A phenylalanine on a strand of the DUF5678 domain-containing protein from Thermoprotei anchors a hydrophobic patch shared with two helix leucines and a loop tyrosine. Further along the strand lie exposed backbone groups and a second phenylalanine, with glutamates nearby. This surface is the target for a nanobody.

Target sequence: MNKKIVAIKNVDEKLYRKFKALAALKGLSLGEAFNQALSLWINMSERVKVIEYLAVEEEAEANRRVYRELEDSLLKNYKDKYIAIAKGKFLGVFESRDEALDAVKRLKPRHAIITKVEPKKPRVIELGMSLFEVVR

Starting nanobody: QVQLQESGGGLVQAGGSLRLSCAASGSISDFVQIGWYRQAPGKLRELVAAITLEGAANYADSVKGRFTISRDNAKNTVYLQMNSLKAEDTAVYYCNAKRLSGKTIEDYWGQGTQVTVSS

Co-folded model of the target and the binder:
């Protein structure tokens, strides 16, 4: 375990006094108390990332459901047009990908589907985690 | 049941302006997208402009910069401001509204209004 000396500017004086007092009450050196504070802060920050990831995945599944439900109707009536789905809602039909993207951006979603309406191609499709998913 | 009524068509000199209106009998907030299509004699019906419930506008390349679509939810009306009109803009203009009904996207159409641009 590597340990370093660090200098930190702009520490709030009142907060630091409380920190020192609590470290002493717990029988911790300032270094030990600081390491515990770093670990807690890092752990809390990673929990926020997990929560955010789950919110994205929930939104993505809602959008995929809408796409699956509408796919036949889209292929029948809007071949070669673009569509957008965000926040579990079909947003409309568009002449270009950029116009579909502009519609999506207005909603500031965690995930969206923007795609050209065309018959599925026979191929293997690899999907990763992303804020935008393209089907086809 | 939704009914769409177009108005504002007519005869105009090239370079002139017209404003089309599409009034809905129900709430236009029920539609995911409302817009204008046009059809000239011997041609297929083509999109002119559309606007989403959220206000995103979408235009055919041939009208970009000249036409502006807008909506007034209080009046249940969608407008198409047509500026710098050209002879090639001559067509019947149809209001279209799209509503999501289960697994189907339903299209509603108005009766059309004639726009004629003279040279």
């Amino acid at each position: 375990m590597n340990k370093k000396i660090v200098a930190i500017k702009n520490v709030d004086e009142k907060l630091y006094r409380k920190f020192k007092a609590l470290a002493a009450l717990k029988g911790l050196s300032l270094g030990e108390a600081f390491n515990q504070a770093l670990s807690l802060w890092i752990n809390m920050s990673e929990r926020v990332k997990v929560i955010e990831y789950l919110a994205v995945e929930e939104e993505a599944e809602a959008n995929r459901r809408v796409y699956r439900e509408l796919e036949d109707s889209l292929l029948k009536n809007y071949k070669d047009k673009y569509i957008a789905i965000a926040k579990g809602k079909f947003l409309g039909v568009f002449e270009s990908r950029d116009e579909a993207l502009d519609a999506v951006k207005r909603l500031k979603p965690r995930h969206a589907i923007i795609t050209k309406v065309e018959p599925k191609k026979p191929r293997v499709i690899e999907l990763g985690m992303s804020l935008f998913e393209v089907v086809r | 049941q939704v009914q769409l009524q177009e108005s504002g068509g007519g005869l105009v000199q090239a370079g002139g302006s017209l404003r089309l209106s599409c009034a809905a009998s129900g709430s236009i907030s029920d539609f995911v997208q409302i817009g204008w299509y046009r059809q000239a004699p011997g041609k297929l019906r083509e999109l002119v402009a559309a606007i989403t419930l959220e206000g995103a506008a979408n235009y055919a390349d041939s009208v970009k910069g000249r036409f502006t679509i807008s909506r007034d939810n209080a009046k249940n009306t969608v407008y198409l401001q047509m500026n710098s009109l050209k002879a090639e803009d001559t067509a019947v203009y149809y209001c279209n509204a799209k509503r999501l009904s289960g697994k189907t996207i339903e299209d509603y159409w108005g009766q059309g209004t004639q726009v004629t641009v003279s040279s």

All structures and binding changes here come from computer prediction, and none from laboratory measurement. Residues are numbered sequentially along each chain, without an antibody numbering scheme. Each variant is made from and compared with the best design so far, called the reference.

At the start, the nanobody's CDR1 loop meets the target strand from Phe90 to Val93. CDR2 covers target Phe94, Glu99 and the adjoining helix, while CDR3 reaches the patch formed by target Leu70, Leu74, Tyr78 and Phe90.

The first variant has threonine in place of Asn58, a CDR2 residue that rests against target Phe94 and Glu99 and hydrogen-bonds to the Val93 backbone. It is predicted to improve binding and becomes the reference. Thr58 keeps the packing but bonds to Glu99 and the backbone of target Glu95 instead, and binder Ala56 gains contact with target Arg106. A hydroxyl can both donate and accept hydrogen bonds, which probably suits these partners.

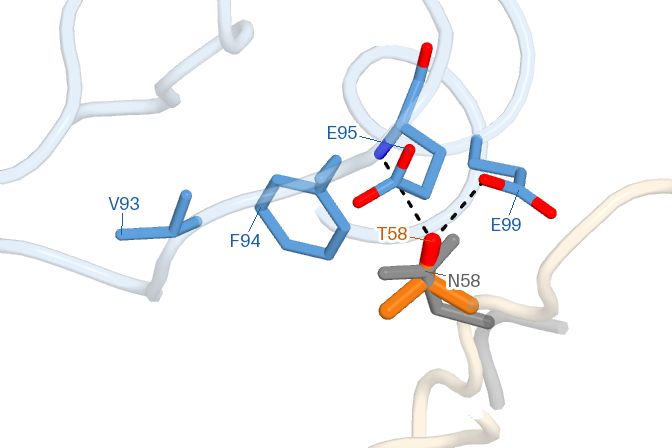
Threonine (orange) in place of binder Asn58 (gray), with target Val93, Phe94, Glu95 and Glu99 in blue. Each close-up shows one of several predicted models, with close polar atoms joined by dashes; only those that persist from model to model count as bonds in the text.

In CDR3, threonine goes in place of Leu100, which touches target Leu70. Predicted binding is essentially unchanged, so the reference stays. Thr100 meets target Leu70 and Phe90, while binder Ala56 loses its new contact. A full leucine side chain appears unnecessary here.

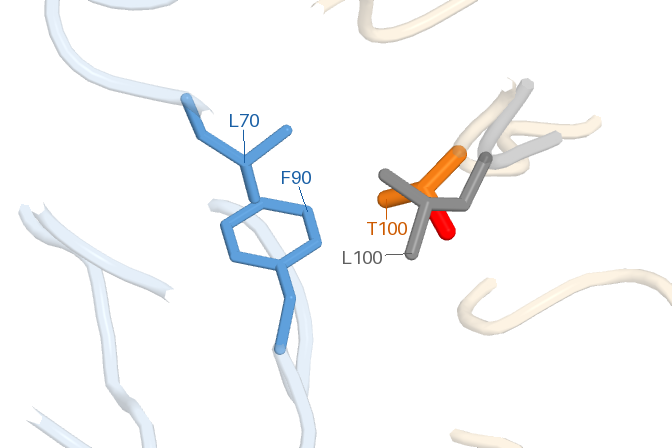
Threonine in place of binder Leu100, beside target Leu70 and Phe90.

Next come isoleucine in place of CDR1 Val32, which leans on target Phe90, and glutamate in place of CDR2 Gly55, which only grazes target Arg106. The pair makes little difference to predicted binding and is set aside. Both new residues keep their predecessors' partners, so the added atoms seem to find little to do. Binder Lys98 and Ile105 lose some contacts without evident cost.

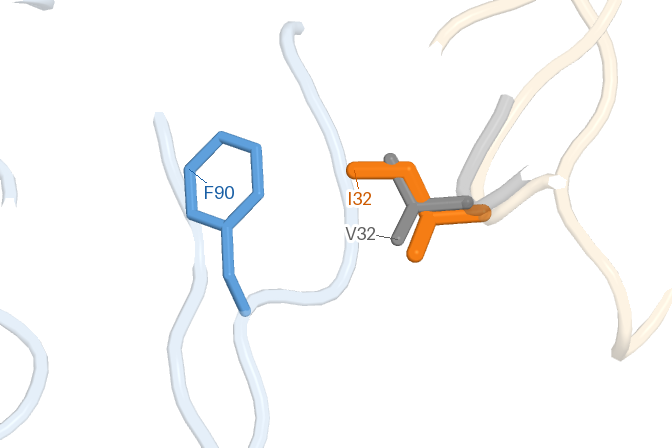
Isoleucine in place of binder Val32, beside target Phe90.

Another variant combines threonine in place of CDR2 Ala57, at the fringe of target Glu99, with leucine in place of CDR3 Ile105. That isoleucine contacts target Leu70, Leu74, Tyr78 and Phe90, and its backbone bonds to Ser73. Together the substitutions are predicted to improve binding, and both are carried forward. Thr57 remains peripheral, while Leu105 keeps the backbone bond and the aromatic contacts but loses the two leucines. The contacts do not explain the gain, and neither substitution can be credited alone.

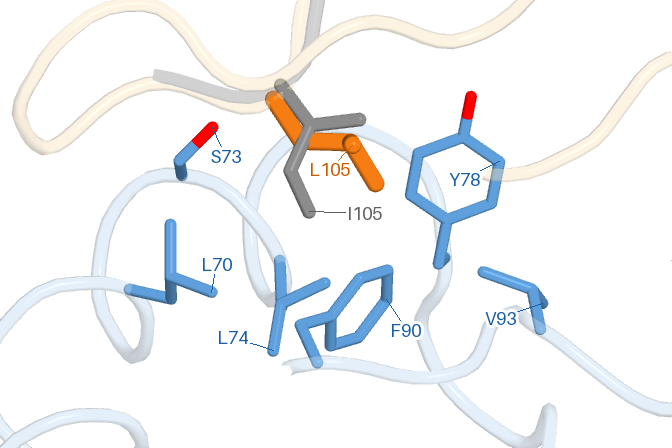
Leucine in place of binder Ile105, among target Leu70, Ser73, Leu74, Tyr78, Phe90 and Val93.

Methionine in place of binder Thr58, the hydrogen-bond partner of target Glu95 and Glu99, comes with leucine in place of CDR3 Lys98, which lies against target Tyr78 and Val93. This variant is predicted to impair binding severely. Both new side chains keep the old packing, but the hydrogen bonds at position 58 vanish, as does the one from the binder's Tyr59 backbone to Glu99. Binder Gln33 also loses its packing against the strand. The broken polar network is a plausible cause, though Leu98 may contribute.

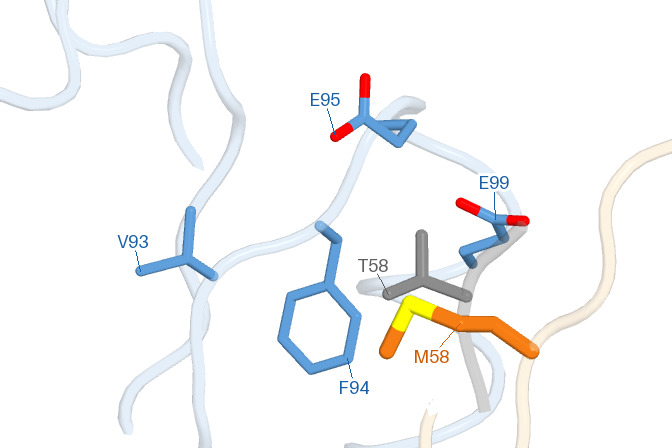
Methionine in place of binder Thr58, with target Val93, Phe94, Glu95 and Glu99.

Asparagine in place of binder Thr58 restores the starting residue where the hydroxyl engages target Glu95 and Glu99. The reversal is predicted to impair binding. Asn58 now merely rests against Glu99, and the salt bridge from framework Lys64 to that glutamate disappears. Polarity alone seems insufficient, perhaps because an amide holds its bonding groups at a different distance and angle.

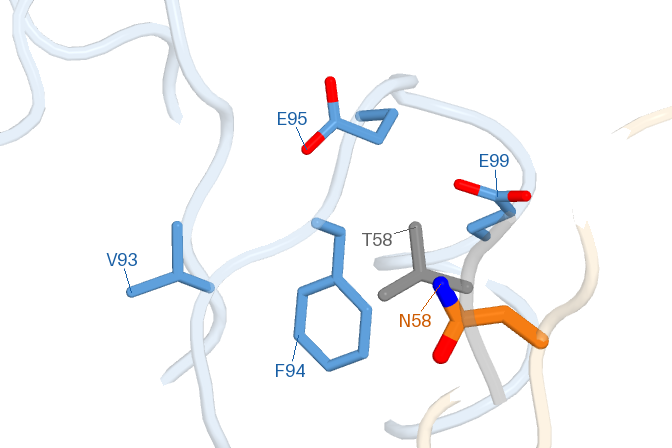
Asparagine in place of binder Thr58, with target Val93, Phe94, Glu95 and Glu99.

Two CDR3 substitutions follow: methionine in place of Lys98, on target Tyr78 and Val93, and isoleucine in place of Leu100, which in this reference touches target Leu70 and Phe90. Predicted binding holds level, and neither is kept. The old contacts survive, Met98 adds Phe90, and binder Leu105 packs more widely along the helix. Touching more residues does not necessarily make a better interface.

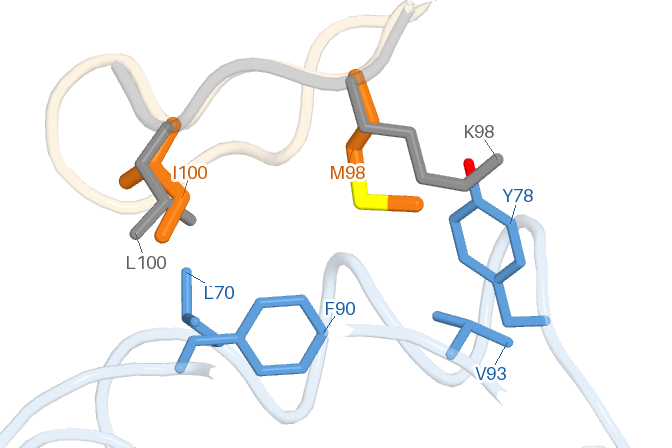
Methionine in place of binder Lys98 and isoleucine in place of Leu100, with target Leu70, Tyr78, Phe90 and Val93.

The next variant carries aspartate in place of binder Val32, on target Phe90, and valine in place of CDR3 Lys103, on target Glu69. It is predicted to impair binding. Val103 still meets Glu69, but Asp32 hardly reaches Phe90. Some contacts form elsewhere, while binder Leu105 loses target Tyr78 and its bond to Ser73. A carboxylate is a poor partner for a hydrophobic ring, which may explain the result, although its effect is not isolated.

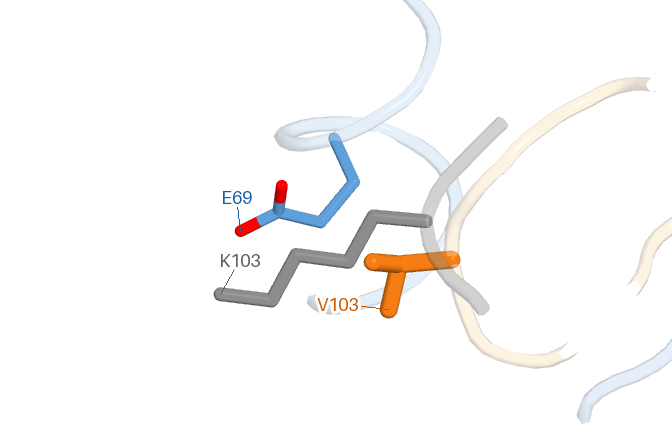
Valine in place of binder Lys103 near target Glu69, with the old binder overlaid on the new pose.

Glutamate in place of binder Thr57, which skims target Phe94 and Glu99, is paired with tryptophan in place of binder Lys103, next to target Glu69. The combination is predicted to impair binding. Trp103 spreads across target Val66, Glu69 and Leu70, Glu57 stays marginal, and binder Leu100 loses target Phe90. Charge may matter, since the variant adds a negative charge near one target glutamate and removes a positive charge near another.

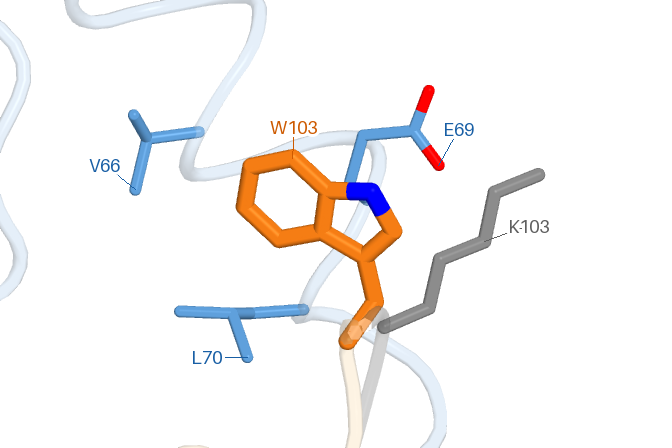
Tryptophan in place of binder Lys103, with target Val66, Glu69 and Leu70.

Isoleucine in place of CDR2 Thr52, which sits on target Phe94, accompanies tyrosine in place of binder Leu100, on target Leu70 and Phe90. These are predicted to impair binding greatly, and the nanobody can no longer be placed reliably. Both residues grow, so crowding is conceivable, but there are no trustworthy contacts to check.

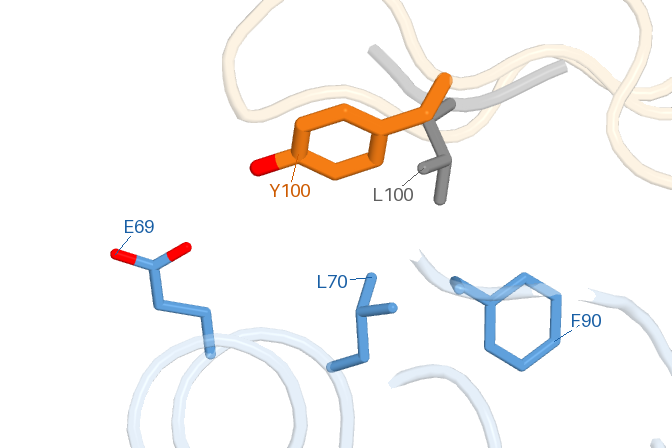
Tyrosine in place of binder Leu100, overlaid on the reference pose beside target Glu69, Leu70 and Phe90.

Glutamate in place of CDR3 Asp107 lengthens a side chain that hydrogen-bonds to target Tyr78. The predicted effect on binding is negligible, and aspartate stays. Glu107 keeps the bond and, along with binder Tyr37, now packs against Tyr78. Binder Leu100 and Leu105 give up contacts, so gains and losses may cancel.

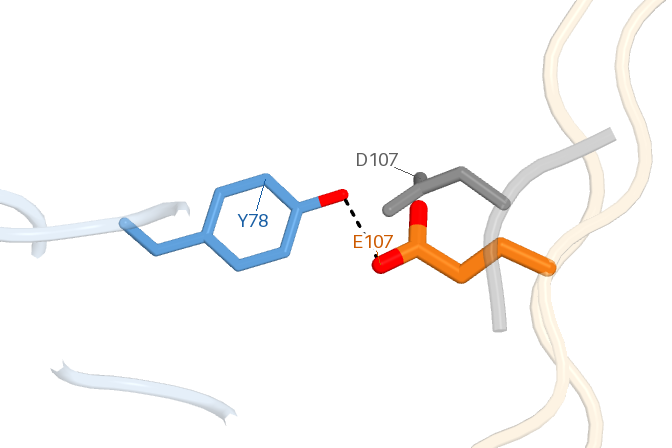
Glutamate in place of binder Asp107, beside target Tyr78.

Valine in place of binder Thr58 exchanges the hydroxyl that bonds to target Glu95 and Glu99 for a methyl group. This single substitution is predicted to impair binding sharply. Val58 still sits against target Phe94 and Glu99, but the hydrogen bonds are gone. Because valine and threonine have nearly the same shape, this is strong evidence that the hydroxyl itself matters.

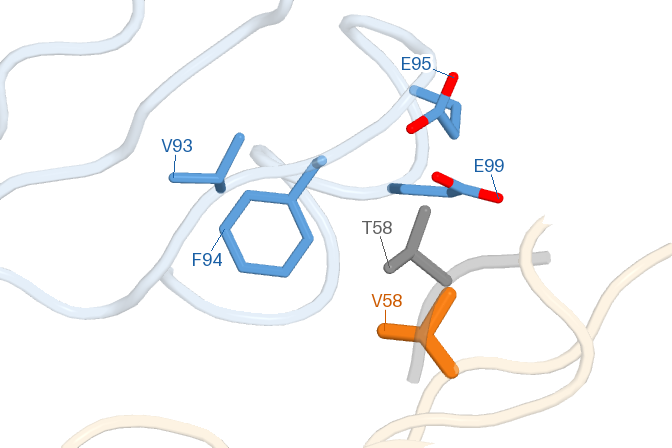
Valine in place of binder Thr58, with target Val93, Phe94, Glu95 and Glu99.

A further variant has tyrosine in place of binder Thr58, bonded to target Glu95 and Glu99, and leucine in place of binder Asp107, bonded to target Tyr78. It is predicted to impair binding heavily and yields no dependable arrangement of the complex. Tyrosine probably carries its hydroxyl too far out to mimic threonine, and a leucine side chain cannot hydrogen-bond, so either could be responsible.

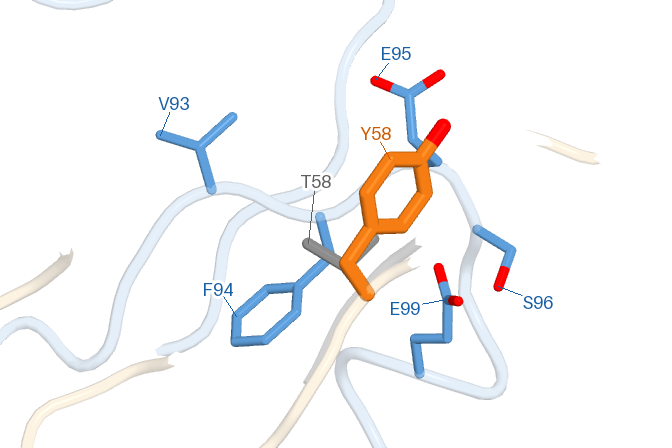
Tyrosine in place of binder Thr58, overlaid on the reference pose with target Val93, Phe94, Glu95, Ser96 and Glu99.

Within CDR2, valine in place of Glu54, which contacts target Leu107, joins asparagine in place of Thr58, the partner of target Glu95 and Glu99. The two are predicted to impair binding severely, leaving the nanobody's position uncertain. Asn58 alone costs less, which suggests that Val54 adds to the damage, though no contacts show how.

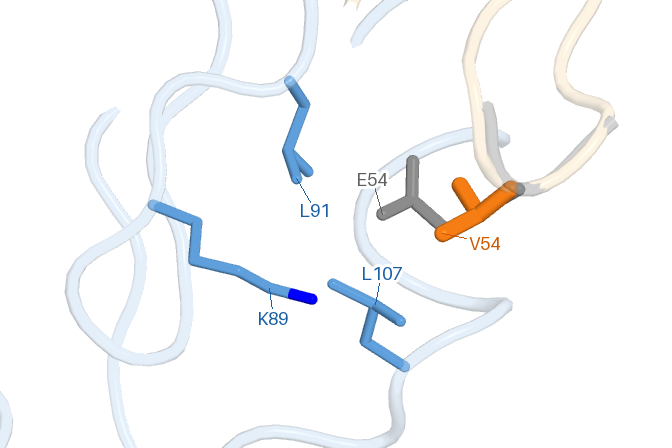
Valine in place of binder Glu54, overlaid on the reference pose with target Lys89, Leu91 and Leu107.

Lysine in place of CDR3 Thr104 alters a residue that only brushes target Leu70 and Ser73. Predicted binding is about the same, and the reference stands. Lys104 is equally peripheral, which probably explains the tolerance, although binder Leu100 loses target Phe90 and binder Leu105 loses its backbone bond.

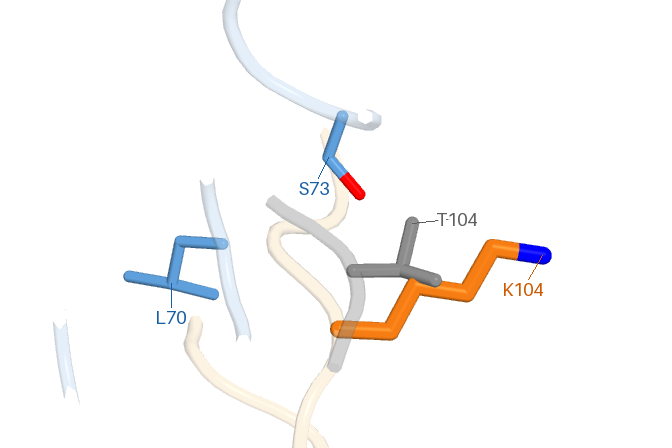
Lysine in place of binder Thr104, near target Leu70 and Ser73.

Histidine in place of that same Thr104 is then combined with leucine in place of CDR1 Gln33, which lies on target Gly92 and Val93 and bonds to the Val93 backbone. This pairing is predicted to impair binding greatly, with no credible placement of the nanobody. Since position 104 tolerates lysine, losing the glutamine's hydrogen bond is the likelier cause, but histidine is not tested alone.

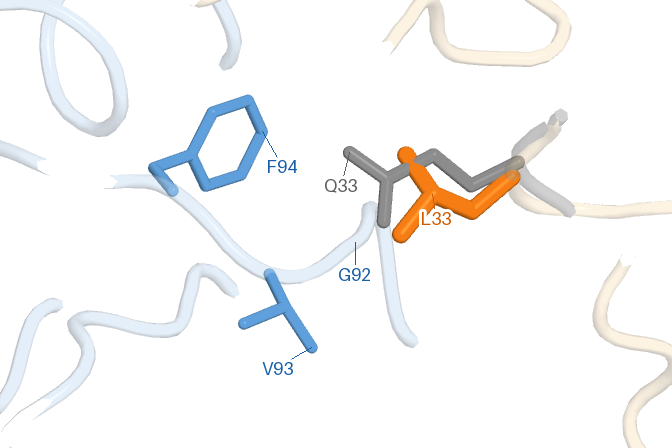
Leucine in place of binder Gln33, overlaid on the reference pose with target Gly92, Val93 and Phe94.

Tyrosine in place of binder Val32, on target Phe90, comes with threonine in place of binder Leu100, on target Leu70 and Phe90. The variant is predicted to improve binding and becomes the reference. Tyr32 covers Phe90 and target Gly92, and Thr100 keeps the leucine's partners. Binder Lys103 gains a backbone bond to target Ser73 and binder Leu105 adds helix contacts, while binder Gln33 and Lys98 shed some packing. Glycine leaves room on the strand that a flat ring may fill. Thr100 alone is neutral in an earlier reference, which points toward Tyr32, though the two may act together.

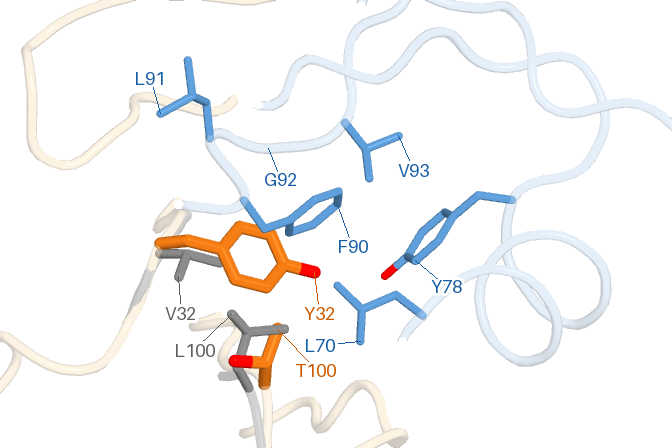
Tyrosine in place of binder Val32 and threonine in place of Leu100, with target Leu70, Tyr78, Phe90, Leu91, Gly92 and Val93.

This reference is the best design overall, carrying Tyr32, Thr57, Thr58, Thr100 and Leu105. Its interface is modelled with confidence, and its predicted binding is far better than the starting nanobody's.

Final nanobody: QVQLQESGGGLVQAGGSLRLSCAASGSISDFYQIGWYRQAPGKLRELVAAITLEGATTYADSVKGRFTISRDNAKNTVYLQMNSLKAEDTAVYYCNAKRTSGKTLEDYWGQGTQVTVSS

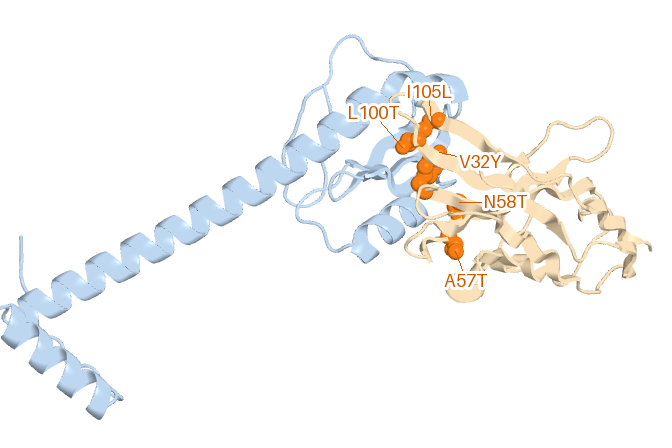
The final complex, with the target in pale blue, the binder in pale orange and side chains that differ from the start as orange spheres.

Against this target, the predictions most clearly favor threonine at binder position 58, where a compact side chain packs against target Phe94 and bonds to Glu99 and the Glu95 backbone. They also favor covering target Phe90 and its neighbors with uncharged residues: tyrosine at binder position 32, leucine at 105 and a modest side chain such as threonine at 100. On less direct evidence, they support keeping binder Gln33 for the target's Val93 backbone, binder Thr52 against Phe94, and binder Glu54, which forms a salt bridge with target Lys89 in the final model.

The clearest thing to avoid is replacing Thr58, even with a residue of similar shape or polarity. Paired substitutions also caution against acidic residues at binder positions 32 and 57, removing Lys103, and enlarging positions 52 and 100 together. In these predictions, extra hydrophobic contact is no substitute for well-placed hydrogen bonds.